The target is a bacterial VOC domain-containing protein.

Target sequence: MINGAHTIVYAADPGAARDFFRDVLGLPYVDAGHDWLIFRSPPAELAVHPADGSGSGRLELYLMCDDLSATMAELTAKGVEFTSEVTDQRWGLLTSLRVPGAGEIGLYEPKHPTAHDIDGPSLP

Starting binder: GKLKPEIITRKELDAFLERRKDSARISKLIDSRGRLYASLRNKNGKIKARVFAKKDGTYFLIEYKNQ

Modelled complex:
């Protein structure tokens, strides 16, 4: 039985990226030795969107929060660079942030029903 | 950079924006719940300030210095 997902962030500067997840996001972790920190991720969802042939099979990571205003203020105080303006999409309030040494990832406050907090299986 | 957000009133926000309307590029979003997200940039596009509405009717103000 599949019991988990292992997400990999590829970083030109892995040390800076690990510092971000450990110190800024405060994620718990195990240390597997030699720069291999394995973080416990926040609760996660999986969604499928249409793509053209050039985008098929591509994966994206978005961080989620329950209050984008408060979250942006907190992360900015911790030195996080936000790399886009906030946009108001039908599915959520969206911005992006710099992961030091590893590019940018999205951050949003959802407007859609969330799956990471459902109590049981969906029914047909 | 790292900065502590300052909490300001609506009156203080209006004064802050008025003083900078001619020297900064101001972008505003009001979301579907009425919350303001604003950014102030210089002519080169460098971020100088961000403002985020709080639920209690006050605002987080973050000013970037020496960036």

All structures and binding outcomes described here are computed predictions rather than measurements.

## Design 1: D31N

Binder Asp31, on strand 2, rests against target Leu93. What happens when D31N removes its charge but keeps its shape?

Result: The design is predicted to bind worse, so the starting binder remains the working design. The variant cannot be placed reliably on the target, leaving no contacts to explain the loss.

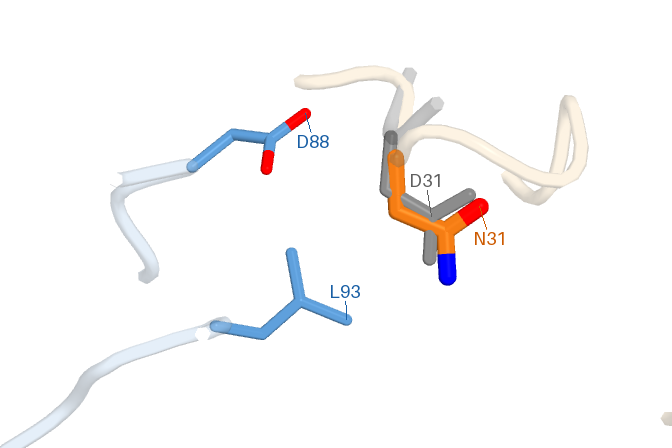
D31N laid onto the earlier design's pose, with the old side chain gray, the new one orange, and target Asp88 and Leu93 blue. Only one of the repeated predictions is pictured each time, with dashes for its possible hydrogen bonds; the discussion ignores those that don't recur across predictions.

## Design 2: Y37W

On strand 3, binder Tyr37 lies against target Leu68, Ser69, Val86 and Leu93. How does this patch take the larger ring of Y37W?

Result: The modelled interaction gets much stronger, and Y37W joins the working design. Tryptophan touches the same residues and probably fills this mostly nonpolar patch better. Elsewhere, binder Ser32 gains a hydrogen bond to target Lys111, while binder Arg35 loses its salt bridge to target Asp67.

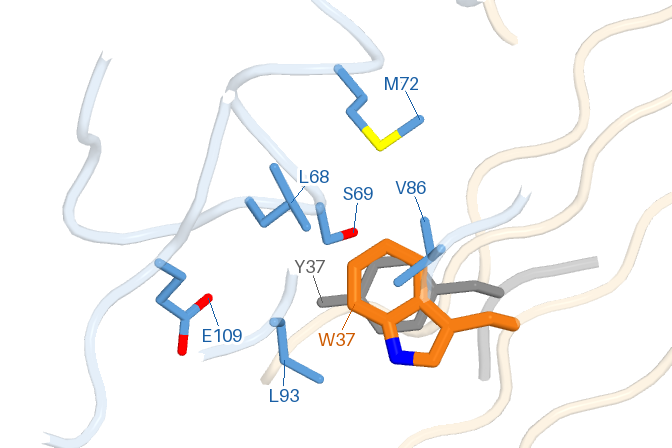
Y37W with target Leu68, Ser69, Met72, Val86, Leu93 and Glu109.

## Design 3: L29F

Binder Leu29, on strand 2, meets target Val86, Thr87 and Asp88. Does L29F, a bulkier nonpolar side chain, suit this spot?

Result: The mutation is predicted to be very harmful, and leucine stays. Phenylalanine reaches the same residues, so the contacts do not explain the drop; its rigid ring may simply fit less well.

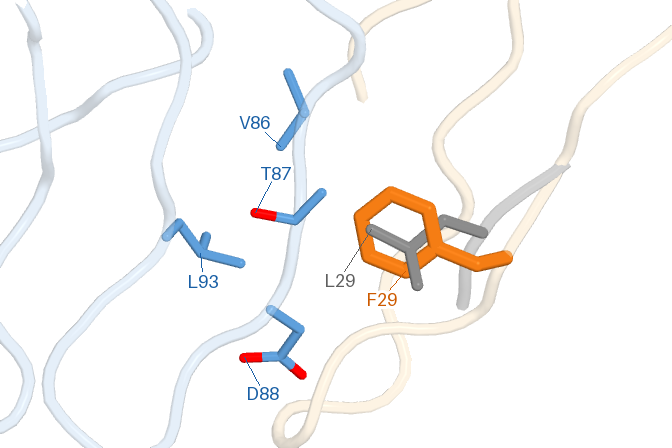
L29F beside target Val86, Thr87, Asp88 and Leu93.

## Design 4: F52V

From strand 4, binder Phe52 presses on Ser69 and Met72 in the target helix. What follows when F52V trades the ring for a small, branched side chain?

Result: Predicted binding is far worse, with no dependable pose, and Phe52 is kept. Valine suits strands but is probably too short to cover the helix.

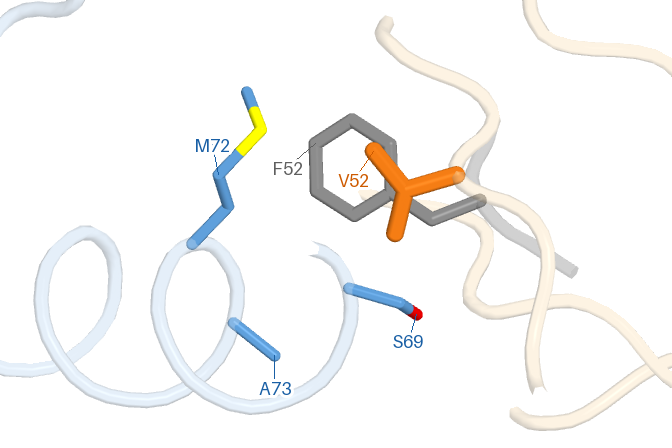
F52V with target Ser69, Met72 and Ala73.

## Design 5: I47F

Binder Ile47 sits in a loop and makes no lasting contact with the target. Does an aromatic ring, through I47F, change anything?

Result: I47F is predicted to boost binding and is carried forward. Phe47 lies against target Glu85, and binder Arg50 gains a hydrogen bond to the backbone of target Ser84. The longer side chain seems to bridge a gap to this target loop.

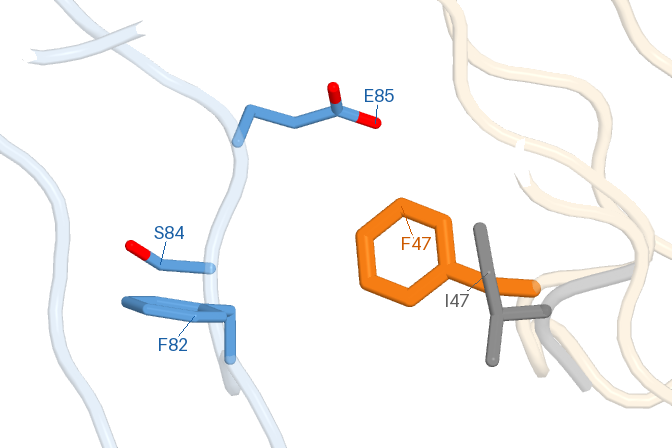
I47F near target Phe82, Ser84 and Glu85.

## Design 6: F60N

Binder Phe60, on strand 5, covers Ser69, Ala70 and Ala73 of the target helix. How does the smaller, polar amide of F60N fare?

Result: The modelled interaction gets weaker, so the working design is unchanged. Asn60 touches only target Ala73, which suggests that the ring's broad nonpolar face matters.

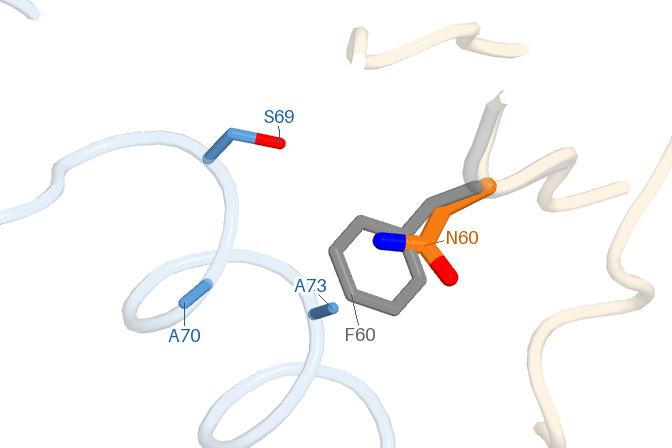
F60N with target Ser69, Ala70 and Ala73.

## Design 7: D31Y

In the working design, binder Asp31 now touches target Asp88 as well as Leu93. What does the large, neutral ring of D31Y do there?

Result: The mutation is computed to be highly unfavorable and is dropped. No trustworthy pose emerges, so crowding by tyrosine is only a guess.

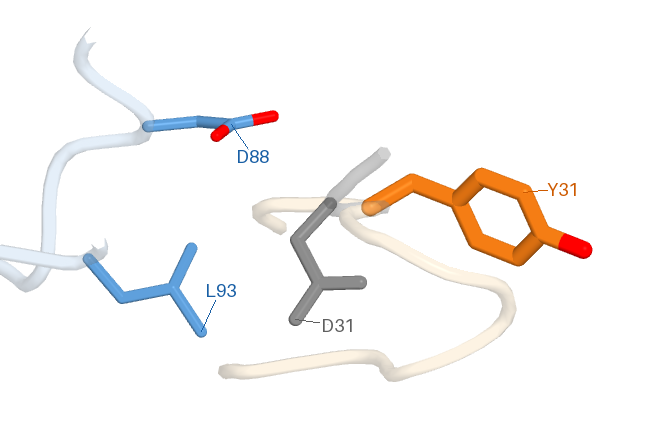
D31Y beside target Asp88 and Leu93.

## Design 8: F60D

Binder Phe60 still spans target Ser69, Ala70 and Ala73. What if F60D puts a negative charge in its place?

Result: This design is predicted to bind much worse, and Phe60 stays. Aspartate only grazes target Ala73, and binder Pro5 loses contact with target Ala77. Like asparagine, it gives up the ring's coverage, and a charge beside alanines probably costs more still.

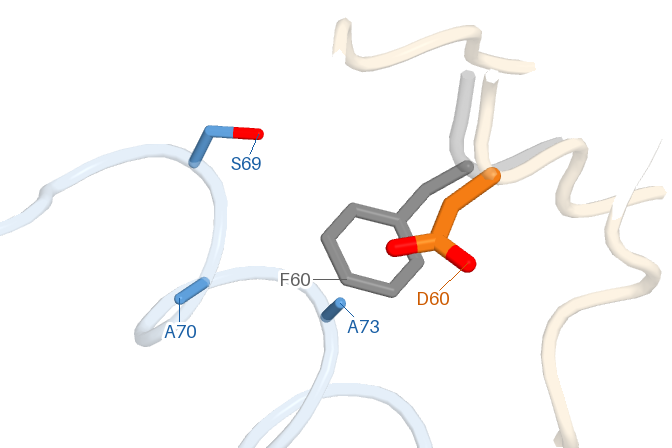
F60D facing target Ser69, Ala70 and Ala73.

## Design 9: I62F

Further along strand 5, binder Ile62 touches Thr76 of the target helix. How does I62F, which adds a ring, compare?

Result: The mutation is predicted to be helpful and enters the working design. Phe62 spreads over target Ala73, Thr76 and Ala77, whose small side chains likely leave room for a flat ring. Binder Leu3 also gains a backbone hydrogen bond with target Ala77, and binder Arg35 regains its salt bridge to target Asp67.

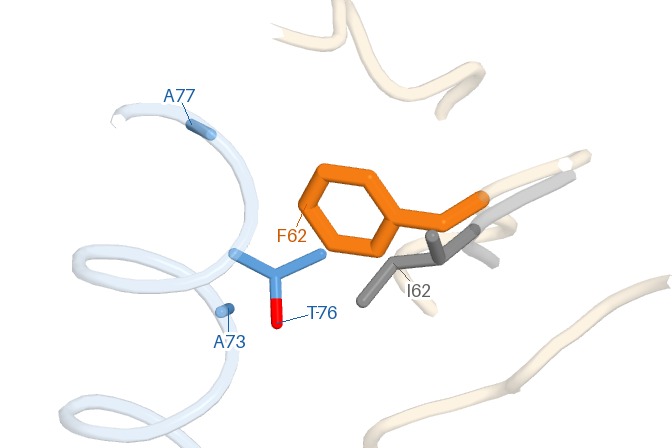
I62F with target Ala73, Thr76 and Ala77.

## Design 10: L3F

Binder Leu3, in a loop, bonds backbone to backbone with target Ala77. Does enlarging its side chain with L3F matter?

Result: L3F is predicted to diminish binding sharply and is not kept. The backbone bond survives, but binder Ser32 loses a hydrogen bond to target Asp88, and binder Arg35 parts from target Asp67. Some packing is gained elsewhere, so the ring may shift the whole binder at the expense of distant polar contacts.

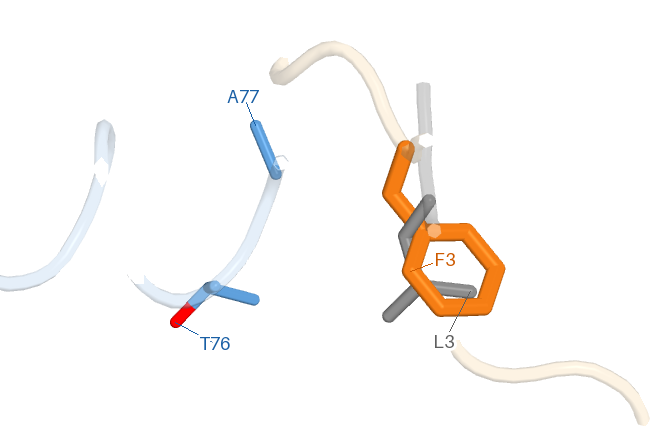
L3F near target Thr76 and Ala77.

## Design 11: R35K

Binder Arg35, on strand 3, forms salt bridges with target Asp67 and Glu109. What is the effect of R35K, which keeps the positive charge?

Result: The modelled interaction gets far weaker, so arginine remains. Lys35 holds no steady contact with the target. Arginine's longer reach and broad charged tip probably let it engage both acids where lysine cannot.

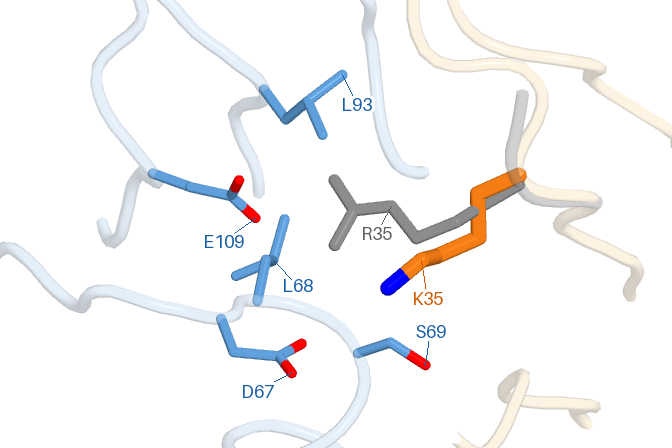
R35K with target Asp67, Leu68, Ser69, Leu93 and Glu109.

## Design 12: D31E

Binder Asp31 currently leans on target Leu93. How does D31E, the same charge on a side chain one carbon longer, perform?

Result: The design is predicted to bind far worse and is set aside. Glu31 brings its charge close to target Asp88, and binder Ser32 loses hydrogen bonds to target Asp88 and Lys111. Repulsion is plausible here, but the neutral replacements also lose, which points to a need for aspartate's particular size and chemistry.

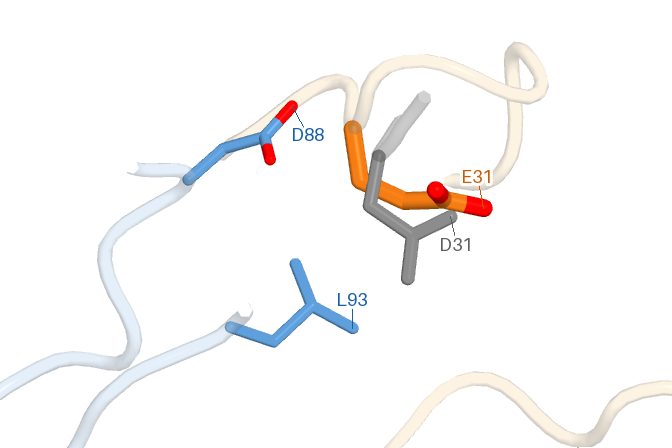
D31E with target Asp88 and Leu93.

## Design 13: R41E

On strand 3, binder Arg41 lies along target Glu85 and forms a salt bridge with it. What comes of reversing the charge with R41E?

Result: The reversal is computed to be strongly unfavorable, and Arg41 stays. The binder finds no convincing placement, probably because an attraction to target Glu85 becomes a repulsion.

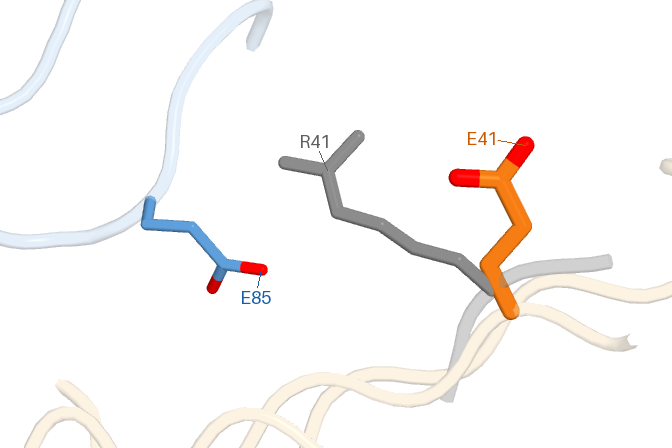
R41E laid onto the earlier design's pose, with target Glu85.

## Design 14: L3Y

Binder Leu3 still shares its backbone hydrogen bond with target Ala77. How does L3Y, a ring tipped with a hydroxyl, do here?

Result: Predicted binding falls steeply, and leucine is retained. Tyr3 rests on target Thr76 but lacks the backbone bond. Since phenylalanine keeps that bond and also fares badly, aromatic bulk is the likelier shared cause.

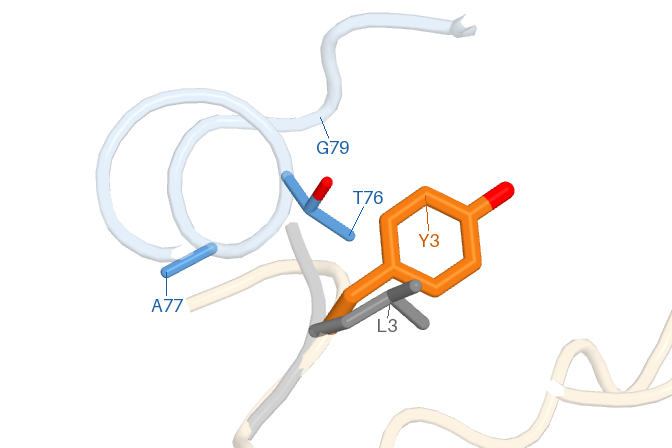
L3Y beside target Thr76, Ala77 and Gly79.

## Design 15: R35S

Binder Arg35 pairs with target Asp67 and Glu109. What happens when R35S substitutes a short, neutral hydrogen-bonding side chain?

Result: R35S is predicted to be very harmful and is left out. Serine has no stable target contact, and binder Arg33 loses its hydrogen bond to the backbone of target Pro110. As with lysine, the missing salt bridges probably account for the loss.

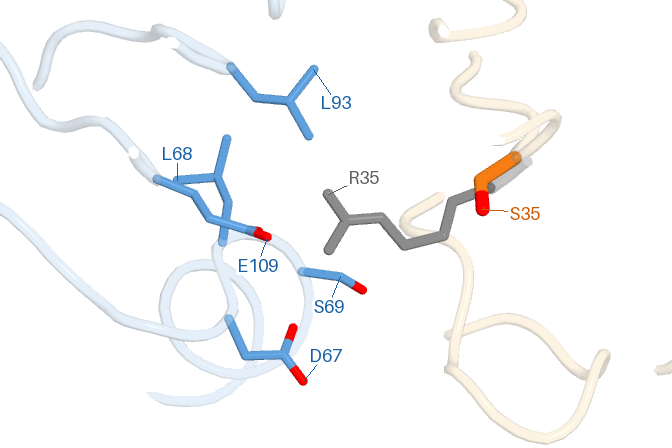
R35S with target Asp67, Leu68, Ser69, Leu93 and Glu109.

## Design 16: K2P

In the binder's opening loop, Lys2 touches target Lys78. What does the rigid, uncharged proline of K2P do?

Result: The mutation is predicted to be harmless but no real help, so the working design keeps Lys2. Proline only brushes target Ala77, Lys78 and Gly79, and the unchanged outcome suggests that lysine contributes little here.

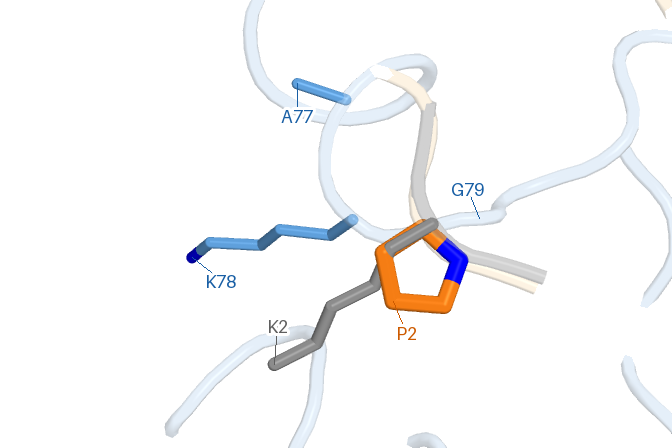
K2P near target Ala77, Lys78 and Gly79.

## What the predictions favor

The best design overall is Design 9, which carries Y37W/I47F/I62F and is predicted to bind far better than the starting binder.

Final binder: GKLKPEIITRKELDAFLERRKDSARISKLIDSRGRLWASLRNKNGKFKARVFAKKDGTYFLFEYKNQ

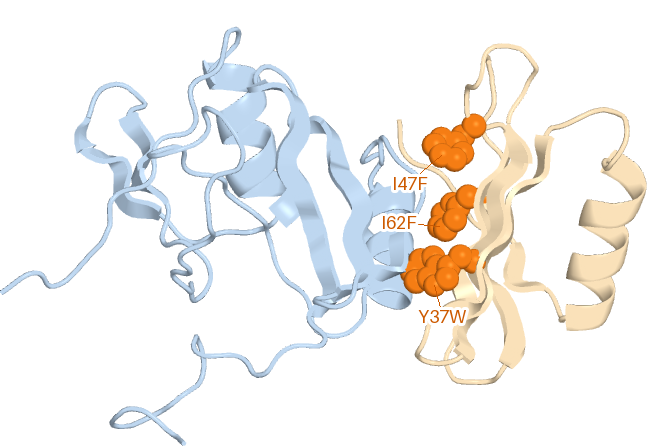
The final complex, with the target pale blue, the binder pale orange and the Y37W/I47F/I62F side chains as orange spheres.

The predictions favor a binder that lays aromatic rings across the target helix and the neighboring loop. Binder Trp37 covers target Leu68, Ser69, Met72 and Val86, while binder Phe52, Phe60 and Phe62 line the helix from Met72 to Ala77. Binder Phe47 extends that coverage to target Ser84 and Glu85.

Around these rings, the target's acids favor arginine: binder Arg35 for target Asp67 and Glu109, and binder Arg41 for target Glu85. At binder position 31, aspartate outperforms every replacement tried, whereas position 2 tolerates proline.

The changes to avoid in the binder are smaller side chains at 52 and 60, lysine or serine at 35, and a negative charge at 41. Rings are not favored everywhere, either: at positions 3 and 29, leucine is predicted to bind much better than the aromatic residues tried.